# Mutating a minibinder against an SCP2 domain-containing protein

The target is an SCP2 domain-containing protein from a Gammaproteobacteria bacterium.

Target sequence, possibly one domain of the protein: MDGKQVNKMADQRQAGTSYQLAQEIFVQGLAGDPANREFMGRHNRTIQFEIEGEPPFIVEVRDGRVAMREGVLADPDLGVKANPDVFRQVFRGLMSPGEAWMDDKWWVGGAFSDYVGTSWMMRLIKAGIRSRMQQIW

Starting binder sequence: SKKKKMKEVIINVPIYVGENGALDDEGEQYKDIKVEFEEDISNDEFFEKIKEKYREKYEEVKKEREENQ

Structure prediction before any mutation:
Amino acid sequence: MDGKQVNKMADQRQAGTSYQLAQEIFVQGLAGDPANREFMGRHNRTIQFEIEGEPPFIVEVRDGRVAMREGVLADPDLGVKANPDVFRQVFRGLMSPGEAWMDDKWWVGGAFSDYVGTSWMMRLIKAGIRSRMQQIW
Amino acid sequence: SKKKKMKEVIINVPIYVGENGALDDEGEQYKDIKVEFEEDISNDEFFEKIKEKYREKYEEVKKEREENQ
């Protein structure tokens, strides 16, 4: 059966949006774990997420803290475009961000001057997932 | 500028090959990728070149992992 349909229903049942999953990973996981504080403090960056069929949202890492809001920035440092199923697979740790990118399952881009930001974002996502799993395990 | 310069950057990227995704796994490695580009490259082309080099390195790591099993 189509795993995309099951994942979409699960996201909606959990108060169901990619925004809420990102909030779980970045705010509860990443920012909620002191082990990530030094890494989070190294760079100030914004990530624009555009998820098909859902309101776009922004994740801002600044001075070791994370803030999120719905909306669109004109000049984010990085951007991600995905469907909800791919987003969920990545943010639940079922598919690495790099695999999603190189297999063209999601789009990643950003400012030219911040070309190392893709590596940073992959690390950020993985750190958040790892910390969140340790919290609920 | 009338003269186009080739530029080069090295980016250290996380490469993970395996079924566990982003969960704790010995399969995660950090590898350098070298990206060459013309100085006036567009953002979209630049990120595509990074992706190409990422893919090349990913396949290299995957092949090494299969050979060591």

Every structure and every effect on binding described here comes from computation, not experiment.

## The first strand and the helix

The first mutant pairs Tyr16Trp, in the binder's first strand, with Val17Met in the adjoining loop, and the modelled interaction gets stronger. Tyr16 only grazes the target's Ser96, Glu99 and Lys126, whereas Trp16 rests against the target's Ser96, Pro97 and Lys126 and makes a backbone hydrogen bond to that serine. Met17 hardly reaches the target, and binder Ala22 loses touch with target Lys126. The larger ring is the likelier source of the gain, though neither mutation is tested alone. Both enter the parent sequence, the best design so far.

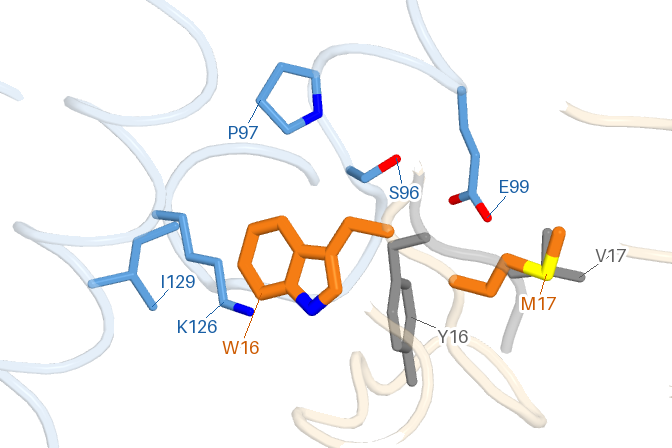
Tyr16Trp and Val17Met near target Ser96, Pro97, Glu99 and Lys126, with old side chains gray, new ones orange and target residues blue. Dashes in these pictures mark polar contacts in a single prediction; the text counts only contacts that most of the models share.

Tyr58Trp, in the binder's helix, is expected to hurt. Either ring lies against the target's Glu99 and Met102, but only tyrosine hydrogen-bonds to the glutamate, which suggests that its hydroxyl is worth more here than extra ring surface. Elsewhere, binder Trp16 and Leu23 gain packing, while Trp16 loses its hydrogen bond. The parent keeps Tyr58.

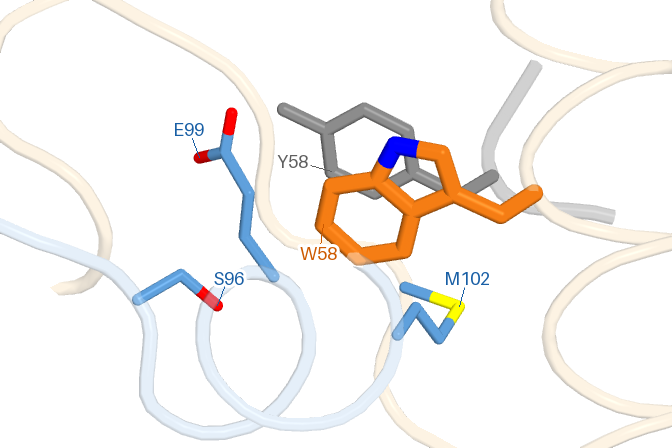
Tyr58Trp with target Ser96, Glu99 and Met102.

With Val9Tyr and Ile11Phe, both in the first strand, the modelled interaction gets much weaker. In the parent, both residues touch the target's Tyr115, and Ile11 also meets target Val116. The mutant cannot be placed reliably on the target, so its contacts are unknown. Two aromatic rings may be too bulky where compact, branched side chains fit. Neither is kept.

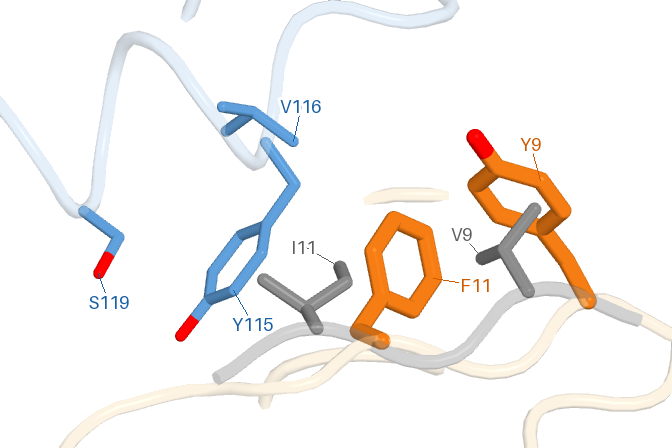
Val9Tyr and Ile11Phe beside target Tyr115, Val116 and Ser119.

Combining Glu28Lys in the second strand with Phe47Leu in the helix is expected to hurt badly. Glu28 forms a salt bridge with the target's Lys126, and Phe47 covers the target's Gly109, Gly110, Ala111 and Thr118. No dependable complex emerges for the mutant. Reversing a paired charge could be costly, as could removing a flat ring from a glycine-rich surface, but this mutant cannot separate the two. The parent stands.

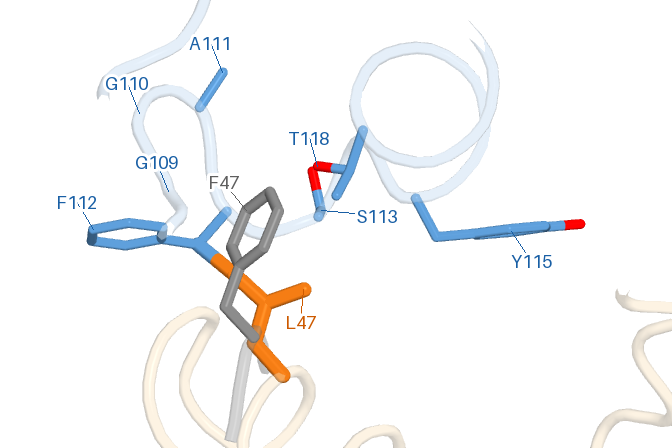
Phe47Leu among target residues including Gly109, Gly110, Ala111 and Thr118.

Leu23Gln in a loop, together with Tyr54Arg in the helix, makes the modelled interaction far weaker. Leu23 lies along the target's Gly93, Met95 and Ser96, sharing a backbone hydrogen bond with the glycine, while Tyr54 sits against the target's Gly98, Met102 and Met122. How the mutant would sit is uncertain. Both mutations bring strongly polar groups to largely nonpolar surfaces, a plausible reason for the loss, and both are dropped.

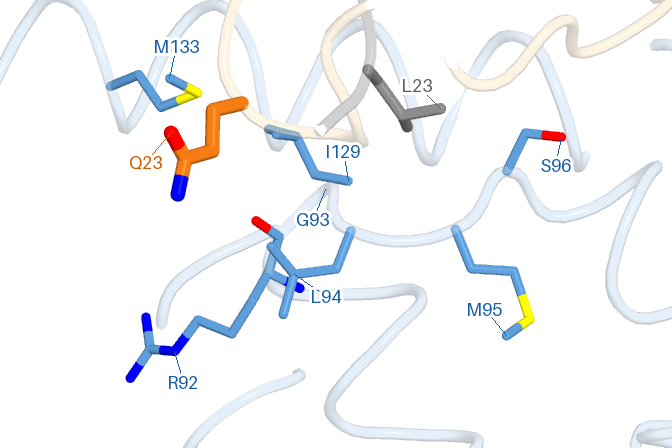
Leu23Gln, overlaid on the parent's pose, near target Gly93, Met95, Ser96 and Ile129.

## The second strand and the surface around target Phe112

Phe37Tyr, in the second strand, leaves the modelled interaction essentially unchanged. Both rings lean on the target's Phe112, and the added hydroxyl finds no partner on the target. A salt bridge between binder Asp25 and target Lys126 disappears with no evident cost. Phe37 stays in the parent sequence.

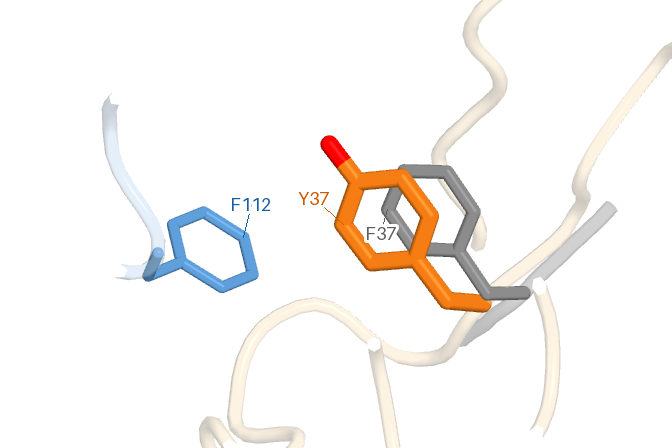
Phe37Tyr next to target Phe112.

The mutant carrying Gly18Ala in a loop and Glu28Arg in the second strand has a much weaker modelled interaction. Gly18 brushes the target's Glu99 and Glu28 pairs with its Lys126, but neither replacement holds a steady contact. The binder shifts: its helix gains contacts with target Trp101 and Asp103, while its Asn12 and Pro14 come away from target Ser119. Placing a positive charge near lysine may drive this, although losing glycine's backbone freedom could contribute. The parent is retained.

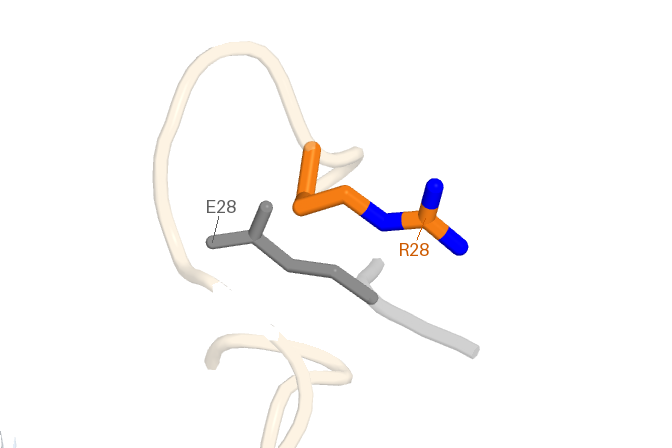
Glu28Arg, with the parent binder overlaid on the new pose and no target residue near enough to draw.

Val9Ile in the first strand plus Glu59Ile in the helix is expected to hurt considerably. Ile9 meets the target's Tyr115 just as valine does, and position 59 gives up only a glancing contact with target Met102. Binder Asp25 loses its salt bridge to target Lys126, but that also happens harmlessly with Phe37Tyr. The contacts do not explain so large a drop, and neither mutation is kept.

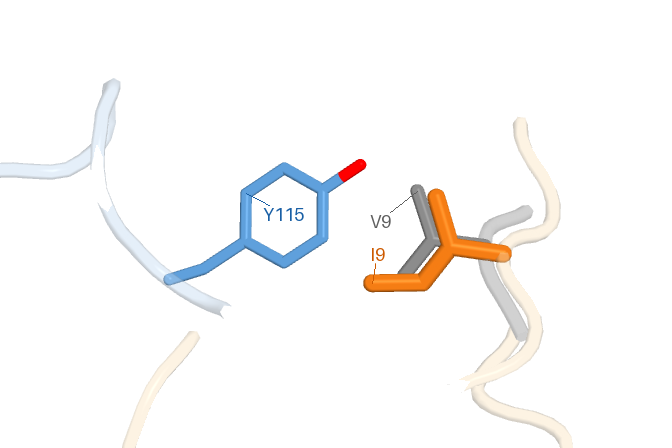
Val9Ile beside target Tyr115.

Phe47Trp, in the helix, strengthens the modelled interaction. Tryptophan keeps the contacts with the target's Gly109, Gly110 and Thr118, lets go of its Ala111, and reaches its strand residues Leu78 and Val108. It also hydrogen-bonds to the backbone of target Gly110, which a phenylalanine side chain cannot do. Nearby, binder Tyr54 picks up contact with target Trp101. The site appears to suit a broad ring that carries a hydrogen-bond donor, and Trp47 joins the parent sequence.

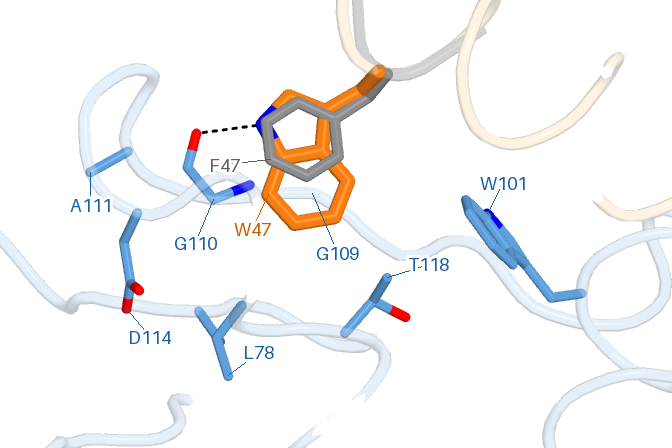
Phe47Trp with target Leu78, Trp101, Gly109, Gly110 and Thr118.

## Along the target helix that carries Lys126

Ala22Phe in a loop and Tyr30Phe in the second strand are together expected to help. Ala22 touches only the target's Gly93. Phe22 adds the target's Met95, Ser96, Pro97, Lys126 and Ile129, with a backbone hydrogen bond to the lysine. Position 30 rests on target Arg123 with or without its hydroxyl. Binder Asp25 gains a salt bridge to target Arg130, while binder Trp16 loses its hydrogen bond. Filling the space around the small alanine looks like the main benefit, though the pair is never separated. Both mutations are carried forward.

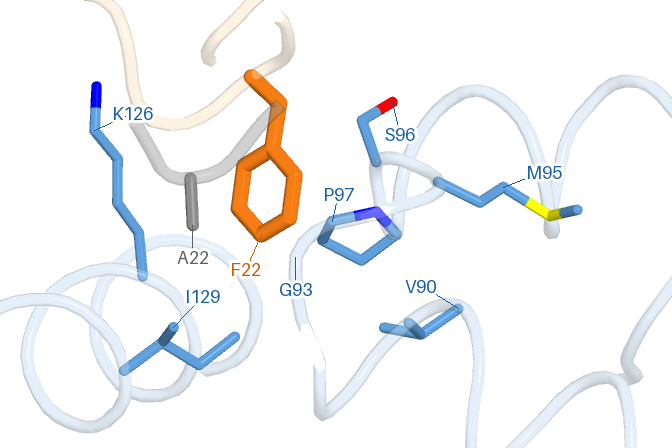
Ala22Phe among target Gly93, Met95, Ser96, Pro97, Lys126 and Ile129.

With Pro14Phe in the first strand, the modelled interaction becomes much weaker. Proline sits against the target's Ser119 and Met122. Phenylalanine keeps both, extends to the target's Arg123 and Lys126, and makes a backbone hydrogen bond to the serine. However, binder Asn12 and Phe22 lose their own backbone hydrogen bonds, and binder Trp16 leaves target Met122. The large ring seems to win its contacts by disturbing its neighbours, and proline's rigidity may also be missed. Pro14 remains.

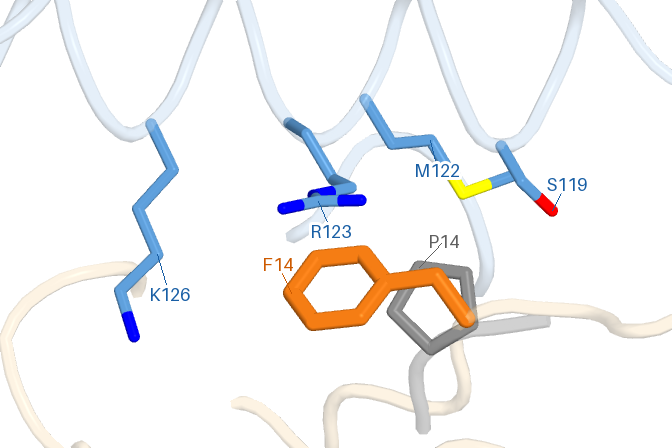
Pro14Phe alongside target Ser119, Met122, Arg123 and Lys126.

Glu28Lys, this time alone, is expected to hurt severely. The second strand's salt bridge to target Lys126 gives way to two positive charges close together, and binder Trp16 and Phe22 each lose some packing. Lost attraction and added repulsion are the natural explanation, consistent with the Glu28Arg mutant. This mutation could account for the earlier result with Phe47Leu, so the effect of that leucine remains unknown. The parent keeps Glu28.

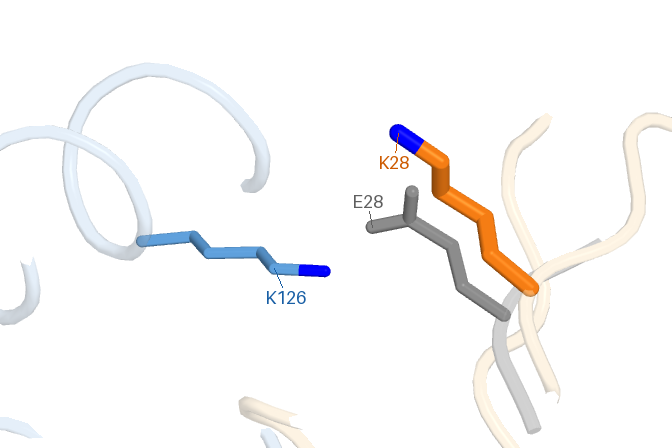
Glu28Lys near target Lys126.

## The helix face and the loop beside target Arg130

Tyr54Phe removes a hydroxyl from the binder's helix, and the modelled interaction weakens. Tyrosine touches the target's Gly98, Trp101, Met102 and Met122, of which phenylalanine retains only Gly98 and Met102. Binder Trp47 also trades target Val108 for Trp101. No hydrogen bond from the hydroxyl to the target is seen, so it may instead supply reach or help position the ring. Tyr54 is retained.

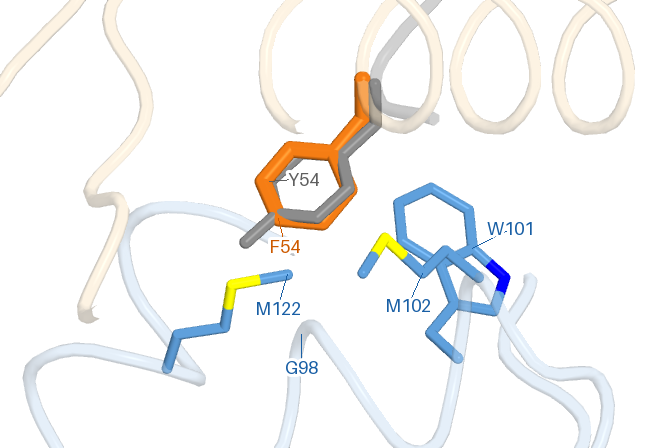
Tyr54Phe with target Gly98, Trp101, Met102 and Met122.

Pairing Asp25Tyr in the loop with Glu28Pro in the second strand weakens the modelled interaction sharply. In the parent, Asp25 forms salt bridges with the target's Lys126 and Arg130, and Glu28 shares that lysine. Tyr25 lies against the arginine and makes a backbone hydrogen bond to it, but Pro28 has no lasting contact. Losing both negative charges probably matters, and proline may also distort the strand. Neither mutation goes forward.

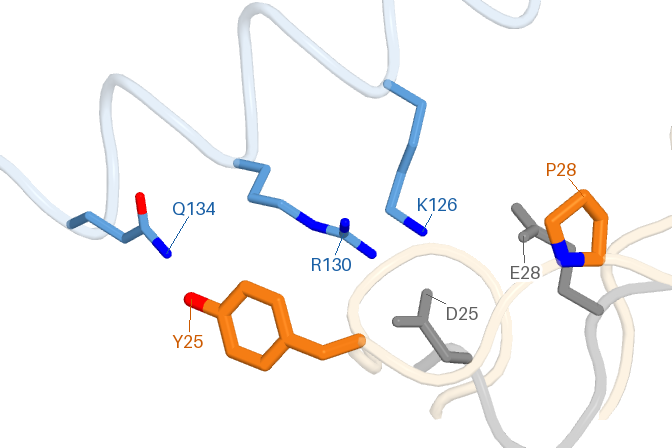
Asp25Tyr and Glu28Pro near target Lys126, Arg130 and Gln134.

Leu23Met in the loop with Phe46Arg in the helix is expected to hurt. Methionine keeps most of leucine's contacts, exchanging the target's Met133 for its Lys126. Phe46 nestles against the target's Phe112 and Tyr115, whereas Arg46 only skims target Ser113. Binder Val9, Ile41 and Asn43 lose contacts with the same aromatic patch. That points to the charged arginine as the likelier cause, without proving it. The parent is unchanged.

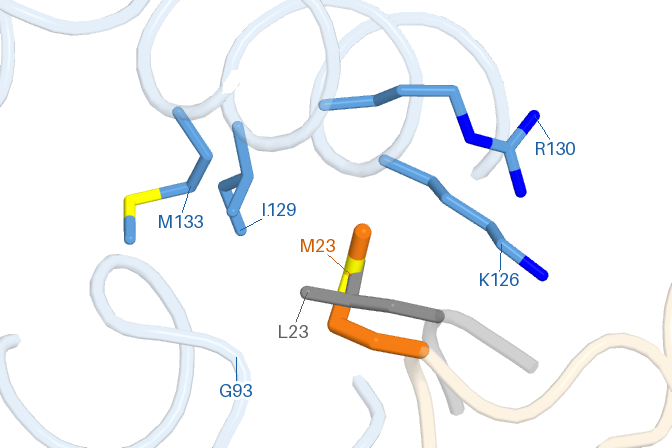
Leu23Met among target Gly93, Lys126, Ile129, Arg130 and Met133.

When the helix carries both Phe46Met and Ile50Tyr, the modelled interaction gets far weaker. Met46 still touches the target's Phe112 and Tyr115. Tyr50 keeps isoleucine's contact with target Trp101 and adds packing and a hydrogen bond to target Thr118, while binder Phe22 loses its backbone hydrogen bond. These contacts hardly account for the size of the loss, though poorer aromatic packing or crowding by the tyrosine is possible. Both mutations are set aside.

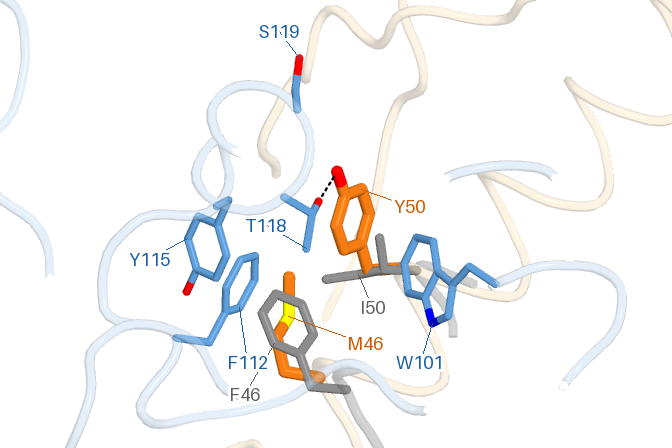
Phe46Met and Ile50Tyr with target Trp101, Phe112, Tyr115 and Thr118.

Glu28Thr in the second strand and Phe46Tyr in the helix are together expected to hurt greatly. Threonine replaces the salt bridge to target Lys126 with a hydrogen bond. Tyr46 stays on the target's Phe112 but loses its Tyr115, as does binder Trp47, and binder Trp16 and Phe22 shed some packing. A neutral group may be a poor substitute for the carboxylate, and the ring's new hydroxyl may fit badly, but their shares are unknown. The parent stands.

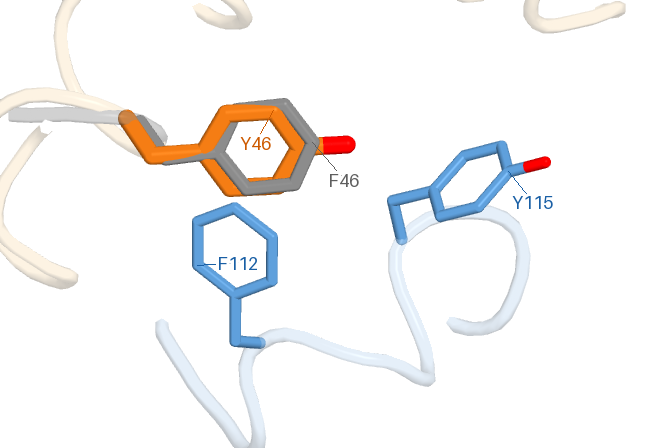
Phe46Tyr beside target Phe112 and Tyr115.

## The whole interface

The best design carries Tyr16Trp, Val17Met, Ala22Phe, Tyr30Phe and Phe47Trp. Its modelled interaction is much stronger than that of the starting binder, and its interface is predicted with confidence.

Final binder sequence: SKKKKMKEVIINVPIWMGENGFLDDEGEQFKDIKVEFEEDISNDEFWEKIKEKYREKYEEVKKEREENQ

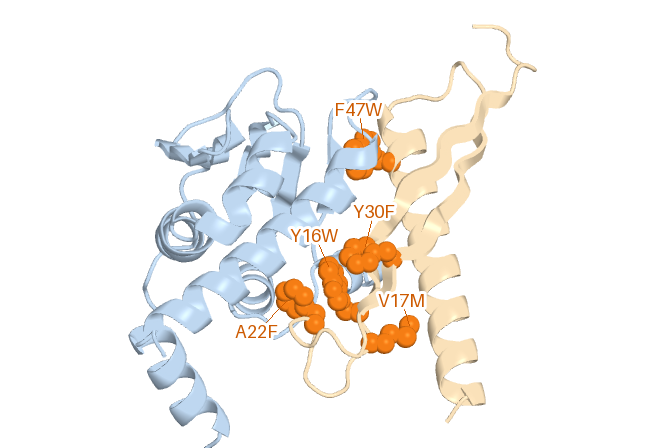
The final complex, with the target pale blue, the binder pale orange and side chains that differ from the start shown as orange spheres.

The predictions favor large aromatic side chains where the target appears to have room. The clearest case is binder Trp47, which covers the target's Gly109 and Gly110 and bonds to the backbone there. Binder Trp16 and Phe22, both near target Pro97 and Lys126, fit the same pattern, although each arrives with a second mutation.

They also favor negative charge facing the target's Lys126 and Arg130, supplied by binder Glu28 and, less certainly, Asp25. Every mutant lacking Glu28 fares much worse. Along the binder's helix, the preferred residues are Phe46 against the target's Phe112 and Tyr115, Ile50 against its Trp101, and tyrosines at 54 and 58 around its Met102 and Glu99. Of these, only the tyrosines are tested singly. Binder Lys51 and Arg55 pair with target Asp104 but are never varied, and binder position 37 accepts phenylalanine or tyrosine.

The predictions disfavor a positive charge at binder position 28 and a bulky ring in place of Pro14. Paired mutations also caution against enlarging binder Val9 and Ile11 or putting arginine at 46 or 54. Added contact seems to help most when it leaves the existing charge pairs and neighbouring packing largely in place.